# Recognition of a Prevotella LytTR protein by a minibinder

The target was a LytTR family DNA-binding domain-containing protein from Prevotella, and the sequence used may represent one domain of it. The site comprised its N-terminal strand, the adjoining turn and a nearby helix.

Target sequence: MKLKLYNRDEIFLVNLDTVLYFKAEDHYTSVYYAKDTKQFLPFWLSQLEEAIKNQTNSSESFVRAGRSHLLNFEKVVHVSVAKETVTMYDNVDTFVTVHVSRSVVKDLAKIMKDGESKDKSCRGGEKKFHKPSTGLDFIF

Starting binder, 64 residues: GPHATEEQREELMEIVLEYLEEARQKGQITDEEKEILRRHHRNGDSVIFLEHDNGSVSYIIIPN

Computed backbone of the complex, before any changes:
Amino acid sequence: MKLKLYNRDEIFLVNLDTVLYFKAEDHYTSVYYAKDTKQFLPFWLSQLEEAIKNQTNSSESFVRAGRSHLLNFEKVVHVSVAKETVTMYDNVDTFVTVHVSRSVVKDLAKIMKDGESKDKSCRGGEKKFHKPSTGLDFIF
Amino acid sequence: GPHATEEQREELMEIVLEYLEEARQKGQITDEEKEILRRHHRNGDSVIFLEHDNGSVSYIIIPN
Repeated sequence: MKLKLYNRDEIFLVNLDTVLYFKAEDHYTSVYYAKDTKQFLPFWLSQLEEAIKNQTNSSESFVRAGRSHLLNFEKVVHVSVAKETVTMYDNVDTFVTVHVSRSVVKDLAKIMKDGESKDKSCRGGEKKFHKPSTGLDFIF
Repeated sequence: GPHATEEQREELMEIVLEYLEEARQKGQITDEEKEILRRHHRNGDSVIFLEHDNGSVSYIIIPN
């Protein structure tokens, strides 16, 4: 998926397949890519979210996480409740770990639980994931 | 920071119109939608396009 954005003064091109997450700023949105690269867009996070989510299909690649983050959920590989972190992988060679609010971690954990419930409709499962005996971390 | 000059805005208008015509030729937008989007841009409104993997387009218009 690709965004093309324009106002009176500028055009912006964003390849959503390369985005790890968006972060709301006071009057603009930061786009975070791998390798500490980022882009600024003179649009609110809510406007970007509306543009990305204006379809009705059941598959969503971007997930709103709290007030200020919109995550590419296809890039999320690890969520730590105890550390309050999300780890994303660019599908090439780079892992990015960000500290997020407790509310973001809870929202992501809820999404994982809902996805697990849908998977339980499939009766194939003699395969168990061994859960950590004391861990609060989730592995995707 | 500095705003675009009138000449720079006219150059941008040409680029936007080329994009809208390409989208119309691909069947992503109709002739009527192209004219509506052209008028919005001329009025200083912003547009966000999403090109889906199947080649379709959706968009939102953000009034100035």

In the starting model, the binder's first strand paired with the target's, joining binder V47, F49 and E51 to target Y6, K4 and K2 through backbone hydrogen bonds. The binder's first helix lay against target Y6 and the stretch from R8 to I11, while its second strand reached target F43, Q47, E50 and A51.

All structures and binding outcomes here were computed, and none was tested by experiment. Each candidate was made from the best design so far, called the reference, and compared with it.

## 1. Position 49

In the model, F to E at position 49 rendered the binder far less sticky toward the target. Binder F49 had rested on target K4 and Y6. Glutamate kept the backbone bond and formed a salt bridge with K4, but gave up Y6. The new charge pair apparently could not compensate for the aromatic packing, and the starting design remained the reference.

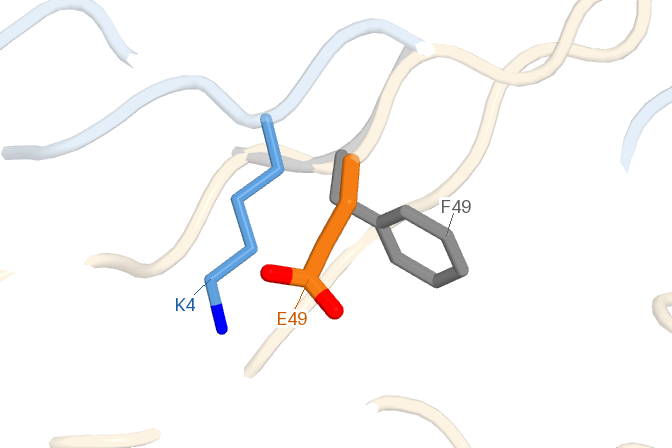
F to E at position 49 beside target K4, with the old binder laid onto the new pose, the old side chain gray, the new one orange and target residues blue. The close-ups each come from a single predicted structure, whose polar contacts are dashed; the text counts only contacts that most of the models share.

## 2. Positions 48 and 50

With I to M at position 48 and L to N at position 50, the complex was predicted to form far less readily. Binder I48 had packed against target L5, F43, Q47 and A51, and binder L50 against M1, L3 and I52. No reliable arrangement emerged for the candidate. A flexible methionine and a polar asparagine may have fitted this largely nonpolar surface poorly, though their effects could not be separated.

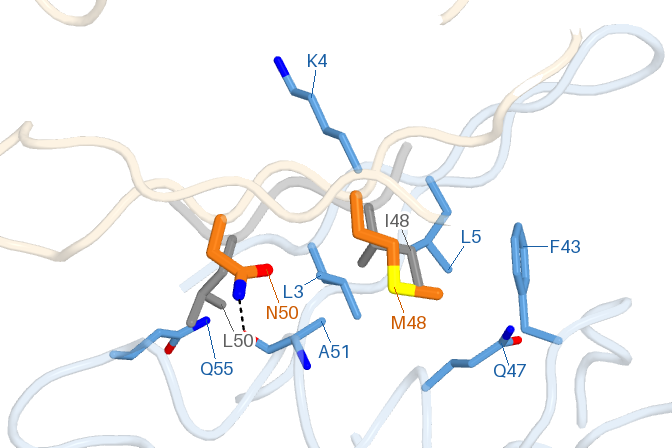
I to M at position 48 and L to N at position 50, with target L3, L5, F43 and A51.

## 3. Positions 41 and 50

The verdict on H to Q at position 41 with L to S at position 50 was much worse predicted binding. Glutamine preserved the histidine's contact with target Y6. Serine hydrogen-bonded to the backbone of target A51 but abandoned the leucine's packing on M1, L3 and I52. That loss was the likelier cause, although neither replacement was tried alone.

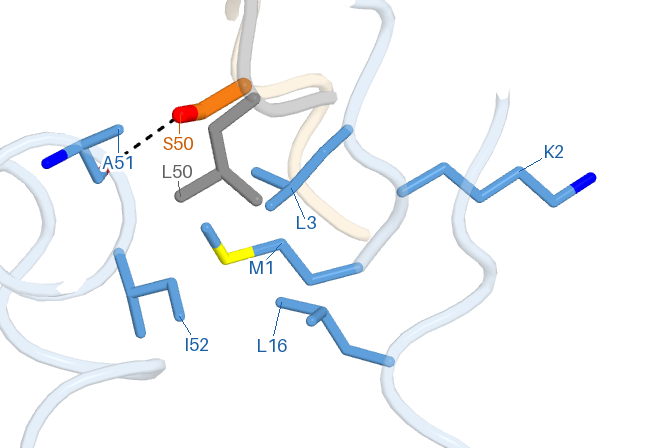
L to S at position 50, with target M1, L3, A51 and I52.

## 4. Position 12

The predicted affinity conferred by L to Y at position 12 trailed that of the reference. Like leucine, tyrosine packed on target R8 through I11, and it added hydrogen bonds to the backbone of N7 and E10. Binder A4, however, lost touch with target D9. The larger ring may have crowded the turn, but the contacts gave no clear explanation.

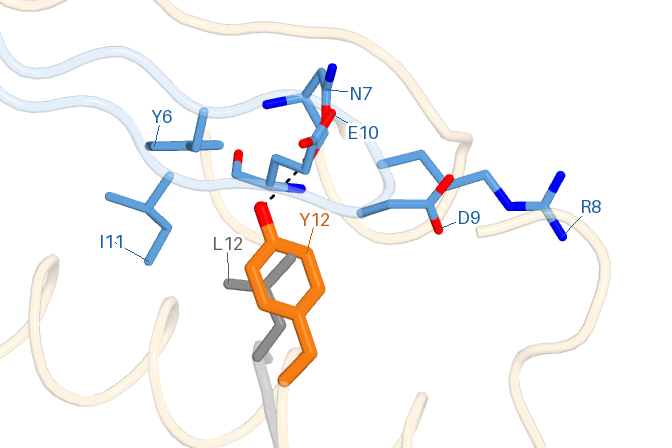
L to Y at position 12, with target residues Y6 through I11.

## 5. Positions 16 and 53

Computed against the reference, V to E at position 16 with D to E at position 53 was strongly negative for binding. Binder V16 had packed on target Y6, and binder D53 had hydrogen-bonded to the backbone of target M1. The candidate could not be placed with confidence. A charge beside the aromatic ring was a plausible liability, though lengthening residue 53 might also have contributed.

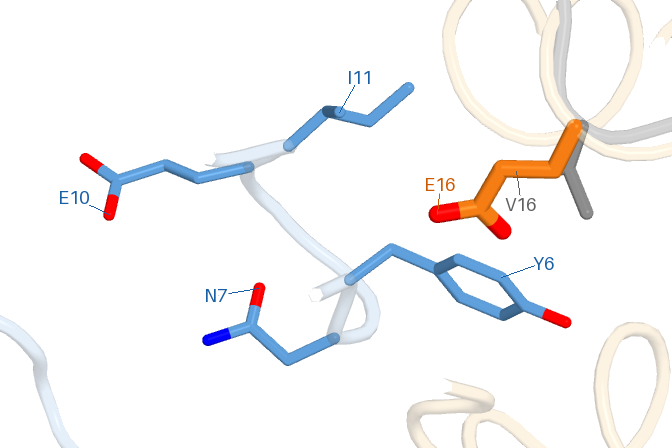
V to E at position 16 near target Y6 and I11, with the candidate laid onto the earlier design's pose.

## 6. Position 16

On its own, V to N at position 16 made the modelled binder much less sticky. Valine had offered target Y6 a nonpolar surface, whereas asparagine yielded no dependable complex. Since even an uncharged polar residue was so costly, both replacements at this position suggested a need for hydrophobic packing.

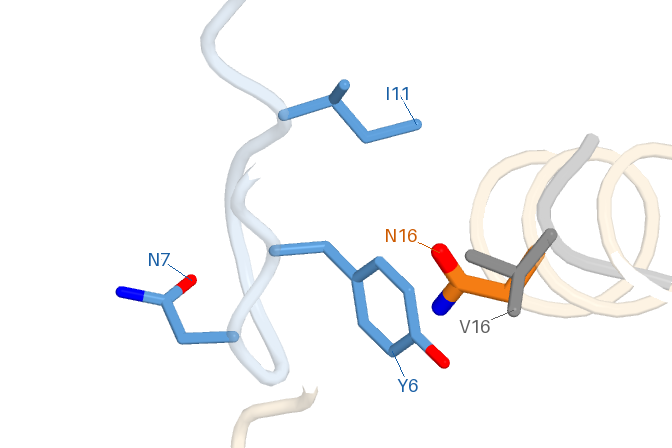
V to N at position 16 near target Y6, N7 and I11, with the candidate laid onto the earlier design's pose.

## 7. Position 19

When the binder underwent Y to F at position 19, its complex was expected to form about as readily as before. Phenylalanine retained the packing on target K4 and also touched Y6. The hydroxyl therefore seemed dispensable, but its removal brought no clear gain, and the reference kept its tyrosine.

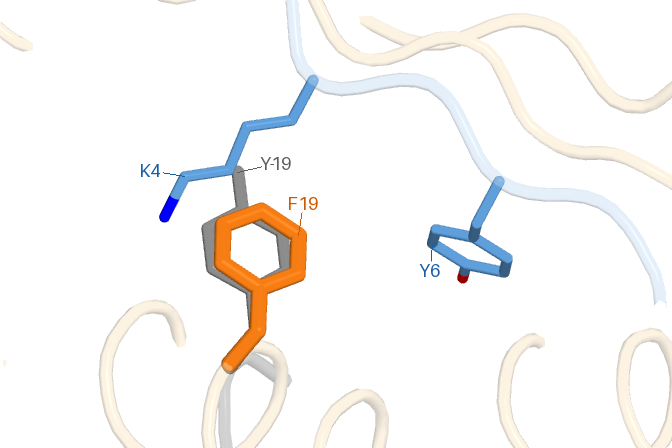
Y to F at position 19, with target K4 and Y6.

## 8. Positions 40 and 52

In a word, the prediction for H to R at both positions 40 and 52 was better. Binder residue 40 had no steady target contact in either form. At position 52, histidine had lain against target Q55, whereas arginine hydrogen-bonded to the backbone of target N54. Its long, hydrogen-donating side chain may have helped, but neither replacement could take sole credit. Both were carried forward in the new reference.

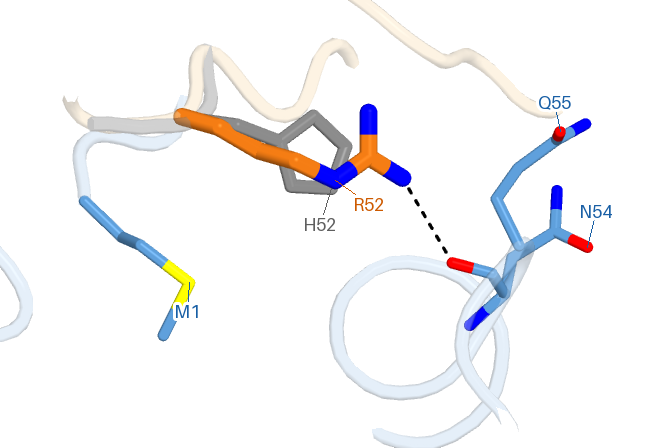
H to R at position 52, with target M1, N54 and Q55.

## 9. Position 47

With V to H at position 47, predicted affinity fell far short of the reference. Binder V47 had both paired with the backbone of target Y6 and packed against that residue. No convincing pose was found with histidine, whose rigid, polar ring may have been hard to accommodate beside the paired strands.

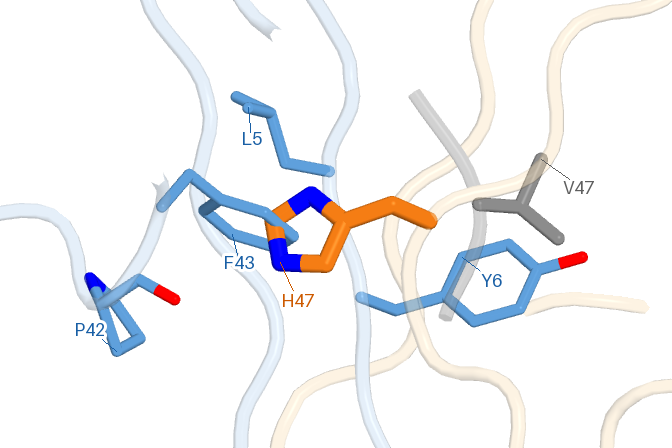
V to H at position 47 near target L5, Y6 and F43, with the candidate laid onto the earlier design's pose.

## 10. Positions 19 and 52

The computed outcome of Y to L at position 19 with R to G at position 52 was sharply negative for binding. These replacements removed the ring that had rested on target K4 and the arginine that had bonded to target N54, and the pose became uncertain. Glycine may also have loosened the end of the binder's strand. Either change could have been responsible.

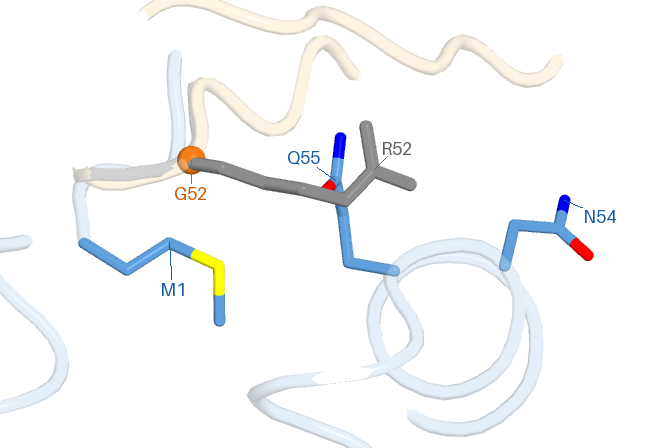
R to G at position 52, with target M1, N54 and Q55.

## 11. Positions 12 and 20

Together, L to Y at position 12 and L to Q at position 20 left the binder far less sticky in the prediction. Binder L12 had lain along the target's turn, while binder L20 had only grazed target Y6. No trustworthy complex resulted. Because tyrosine alone had done less harm, glutamine probably added to the loss, perhaps by disturbing the binder's own packing.

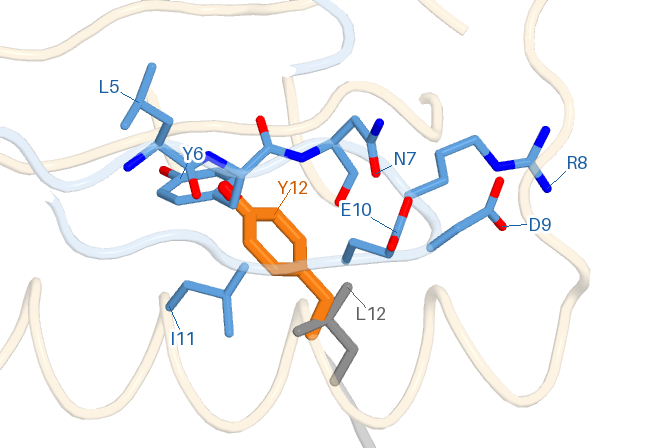
L to Y at position 12 near target residues L5 through I11, with the candidate laid onto the earlier design's pose.

## 12. Positions 1 and 50

After G to M at position 1 and L to A at position 50, the complex was expected to form less readily. The binder's first residue scarcely met the target in either form. Alanine still touched target M1 but no longer reached L3 or I52. Although again not isolated, this agreed with the other replacements at position 50 in suggesting a need for a sizeable nonpolar side chain.

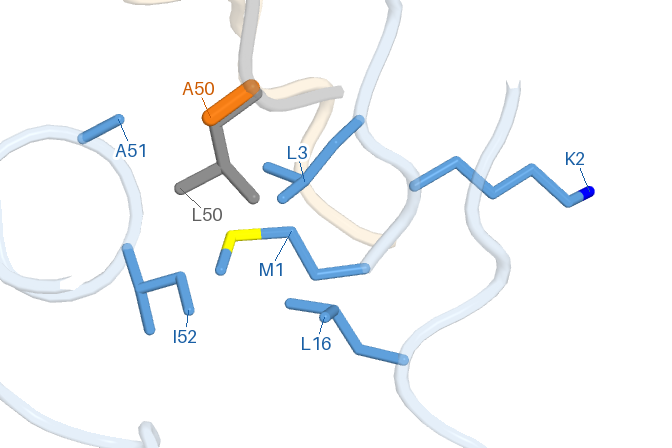
L to A at position 50, with target M1, L3 and I52.

## 13. Position 51

Put briefly, E to M at position 51 was far worse for predicted binding. Binder E51 had paired with the backbone of target K2, and with methionine the model found no secure placement. Losing a backbone bond was no obvious consequence of this side-chain change. More plausibly, the negative charge had suited the neighboring target lysines, K2 and K4.

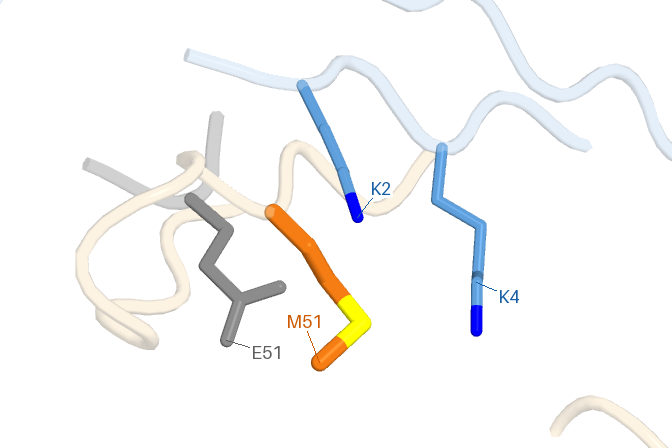
E to M at position 51 near target K2 and K4, with the candidate laid onto the earlier design's pose.

## 14. Position 47

The predicted affinity conferred by V to L at position 47 exceeded that of the reference. Leucine kept the backbone bond to target Y6 but, unlike valine, did not pack against it. Binder Y19 now met Y6, binder I15 gained contact with target I11, and binder H41 left Y6 to hydrogen-bond with the backbone of target N7. Some packing on target K4 and Q47 was lost.

The benefit thus seemed indirect: leucine, nonpolar and more pliable than histidine, may have let the surrounding residues settle more favorably. This candidate became the reference.

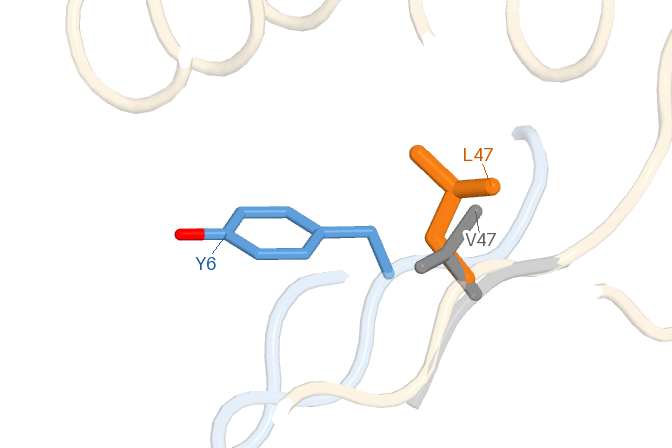
V to L at position 47, with target Y6.

## 15. Positions 48 and 52

Set against the new reference, I to L at position 48 with R to E at position 52 was computed to weaken binding. Leucine kept target L5 and F43 but exchanged A51 for L3, while binder S46 and I62 lost F43. Arginine had only brushed target M1 and N54 in this reference, whereas glutamate packed on M1 and hydrogen-bonded to target S58. Poorer coverage of F43 may have outweighed these gains, though the charge reversal could also have mattered.

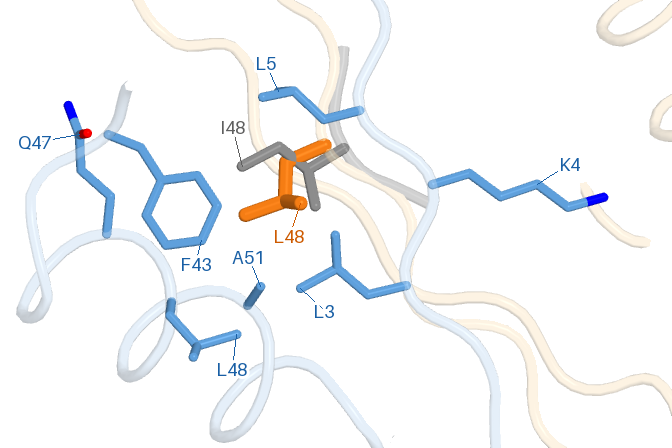
I to L at position 48, with target L3, L5, F43 and A51.

## 16. Position 49

In the model, F to Q at position 49 reduced the binder's stickiness. Glutamine maintained the backbone bond to target K4 and packed on that lysine, but lost the phenylalanine's contact with target Y6. Binder Y19 and E51 also ceased packing on K4. Both polar replacements here had surrendered Y6, which pointed to the value of the aromatic ring.

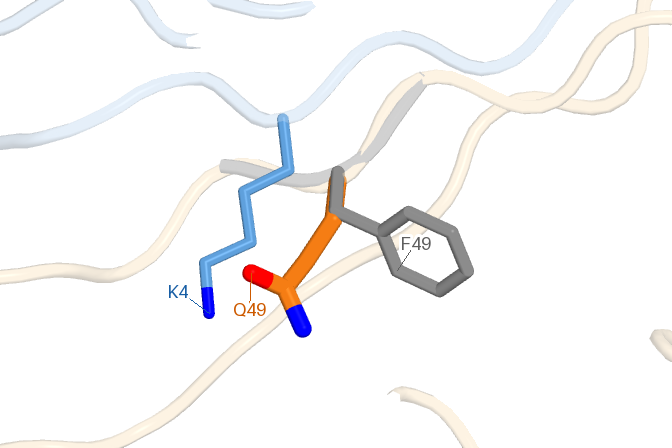
F to Q at position 49 beside target K4, with the old binder laid onto the new pose.

## 17. Position 12

With L to I at position 12, the complex was predicted to form about as readily as that of the reference. Both side chains packed on target D9 and I11. The turn apparently accepted either aliphatic shape more easily than the bulkier tyrosine, and leucine was retained.

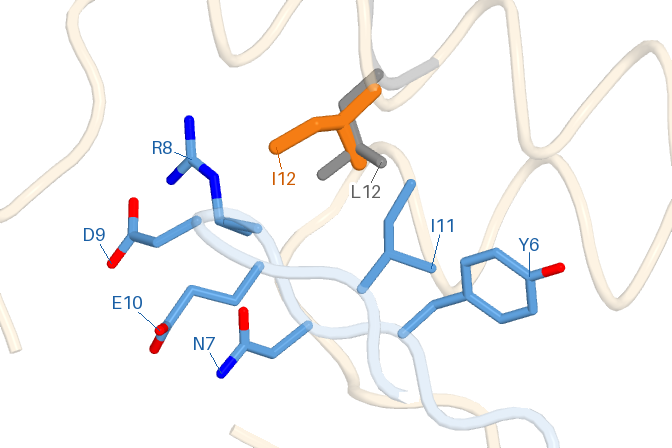
L to I at position 12, with target residues Y6 through I11.

## 18. Position 46

The short verdict on S to I at position 46 was much worse predicted binding. Isoleucine touched target N7 and F43, as serine had, but binder I48 and I62 both lost F43. New hydrogen bonds from binder H3 and A4 to target D9 did not make up the difference. The branched side chain may have kept its neighbors from reaching the ring.

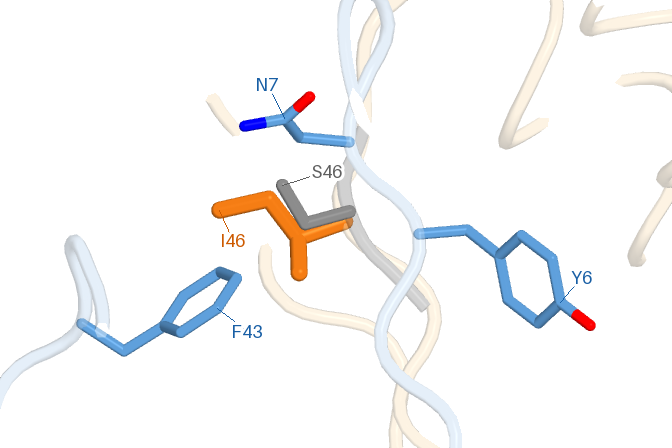
S to I at position 46, with target Y6, N7 and F43.

## 19. Position 51

The affinity computed for E to Y at position 51 lay far below that of the reference. Tyrosine preserved the backbone bond to target K2 and the packing on K4, but could not reproduce the glutamate's salt bridge with K4. The bridge between binder R9 and target D9 also disappeared. Taken with the methionine result, this suggested that charge mattered here more than bulk.

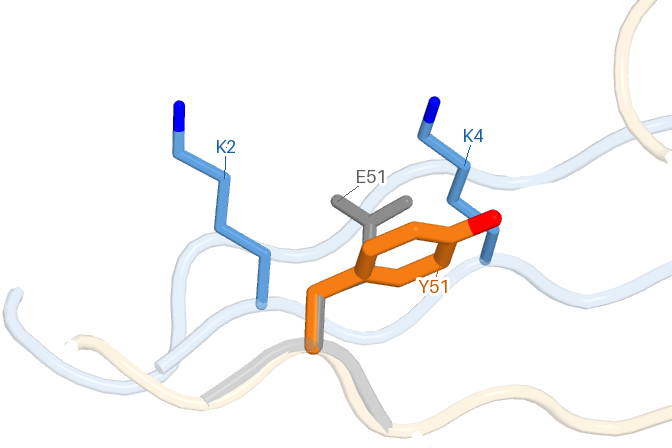
E to Y at position 51, with target K2 and K4.

## The resulting design and the target's preferences

The best design was candidate 14, which carried H to R at positions 40 and 52 and V to L at position 47. Its interface was modelled with confidence, and its predicted binding was far better than that of the starting design.

Final binder: GPHATEEQREELMEIVLEYLEEARQKGQITDEEKEILRRRHRNGDSLIFLERDNGSVSYIIIPN

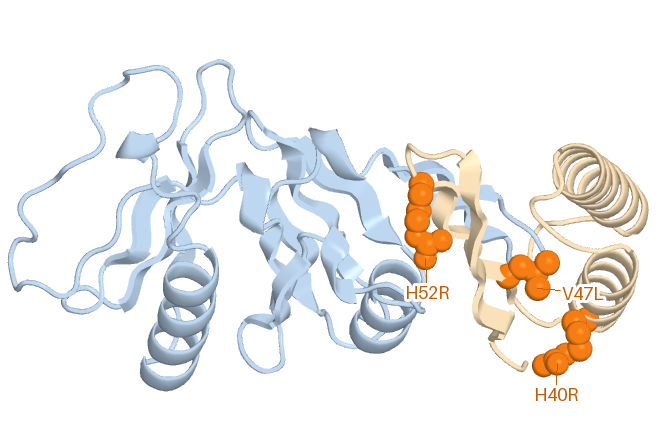
The whole final complex, with the target pale blue, the binder pale orange and the side chains that differ from the start shown as orange spheres.

The predictions favored a binder strand paired with target K2, K4 and Y6 and fitted with specific side chains: a small serine at position 46, leucine at 47, an aromatic ring at 49 against target Y6, and an acid at 51 beside target K4. Isoleucine at 48 and leucine at 50 appeared to suit the hydrophobic surface of target L3, L5, F43 and I52, although the evidence came from paired replacements, as it did for the arginines at 40 and 52.

On the binder's first helix, the predictions favored leucine or isoleucine at position 12 and nonpolar valine at 16, and accepted either tyrosine or phenylalanine at 19. They argued against polar residues at 16, 47, 49 and probably 50, added bulk at 12 and 46, and loss of the charge at 51. At this site, a new hydrogen bond or salt bridge was generally a poor exchange for well-fitted nonpolar packing.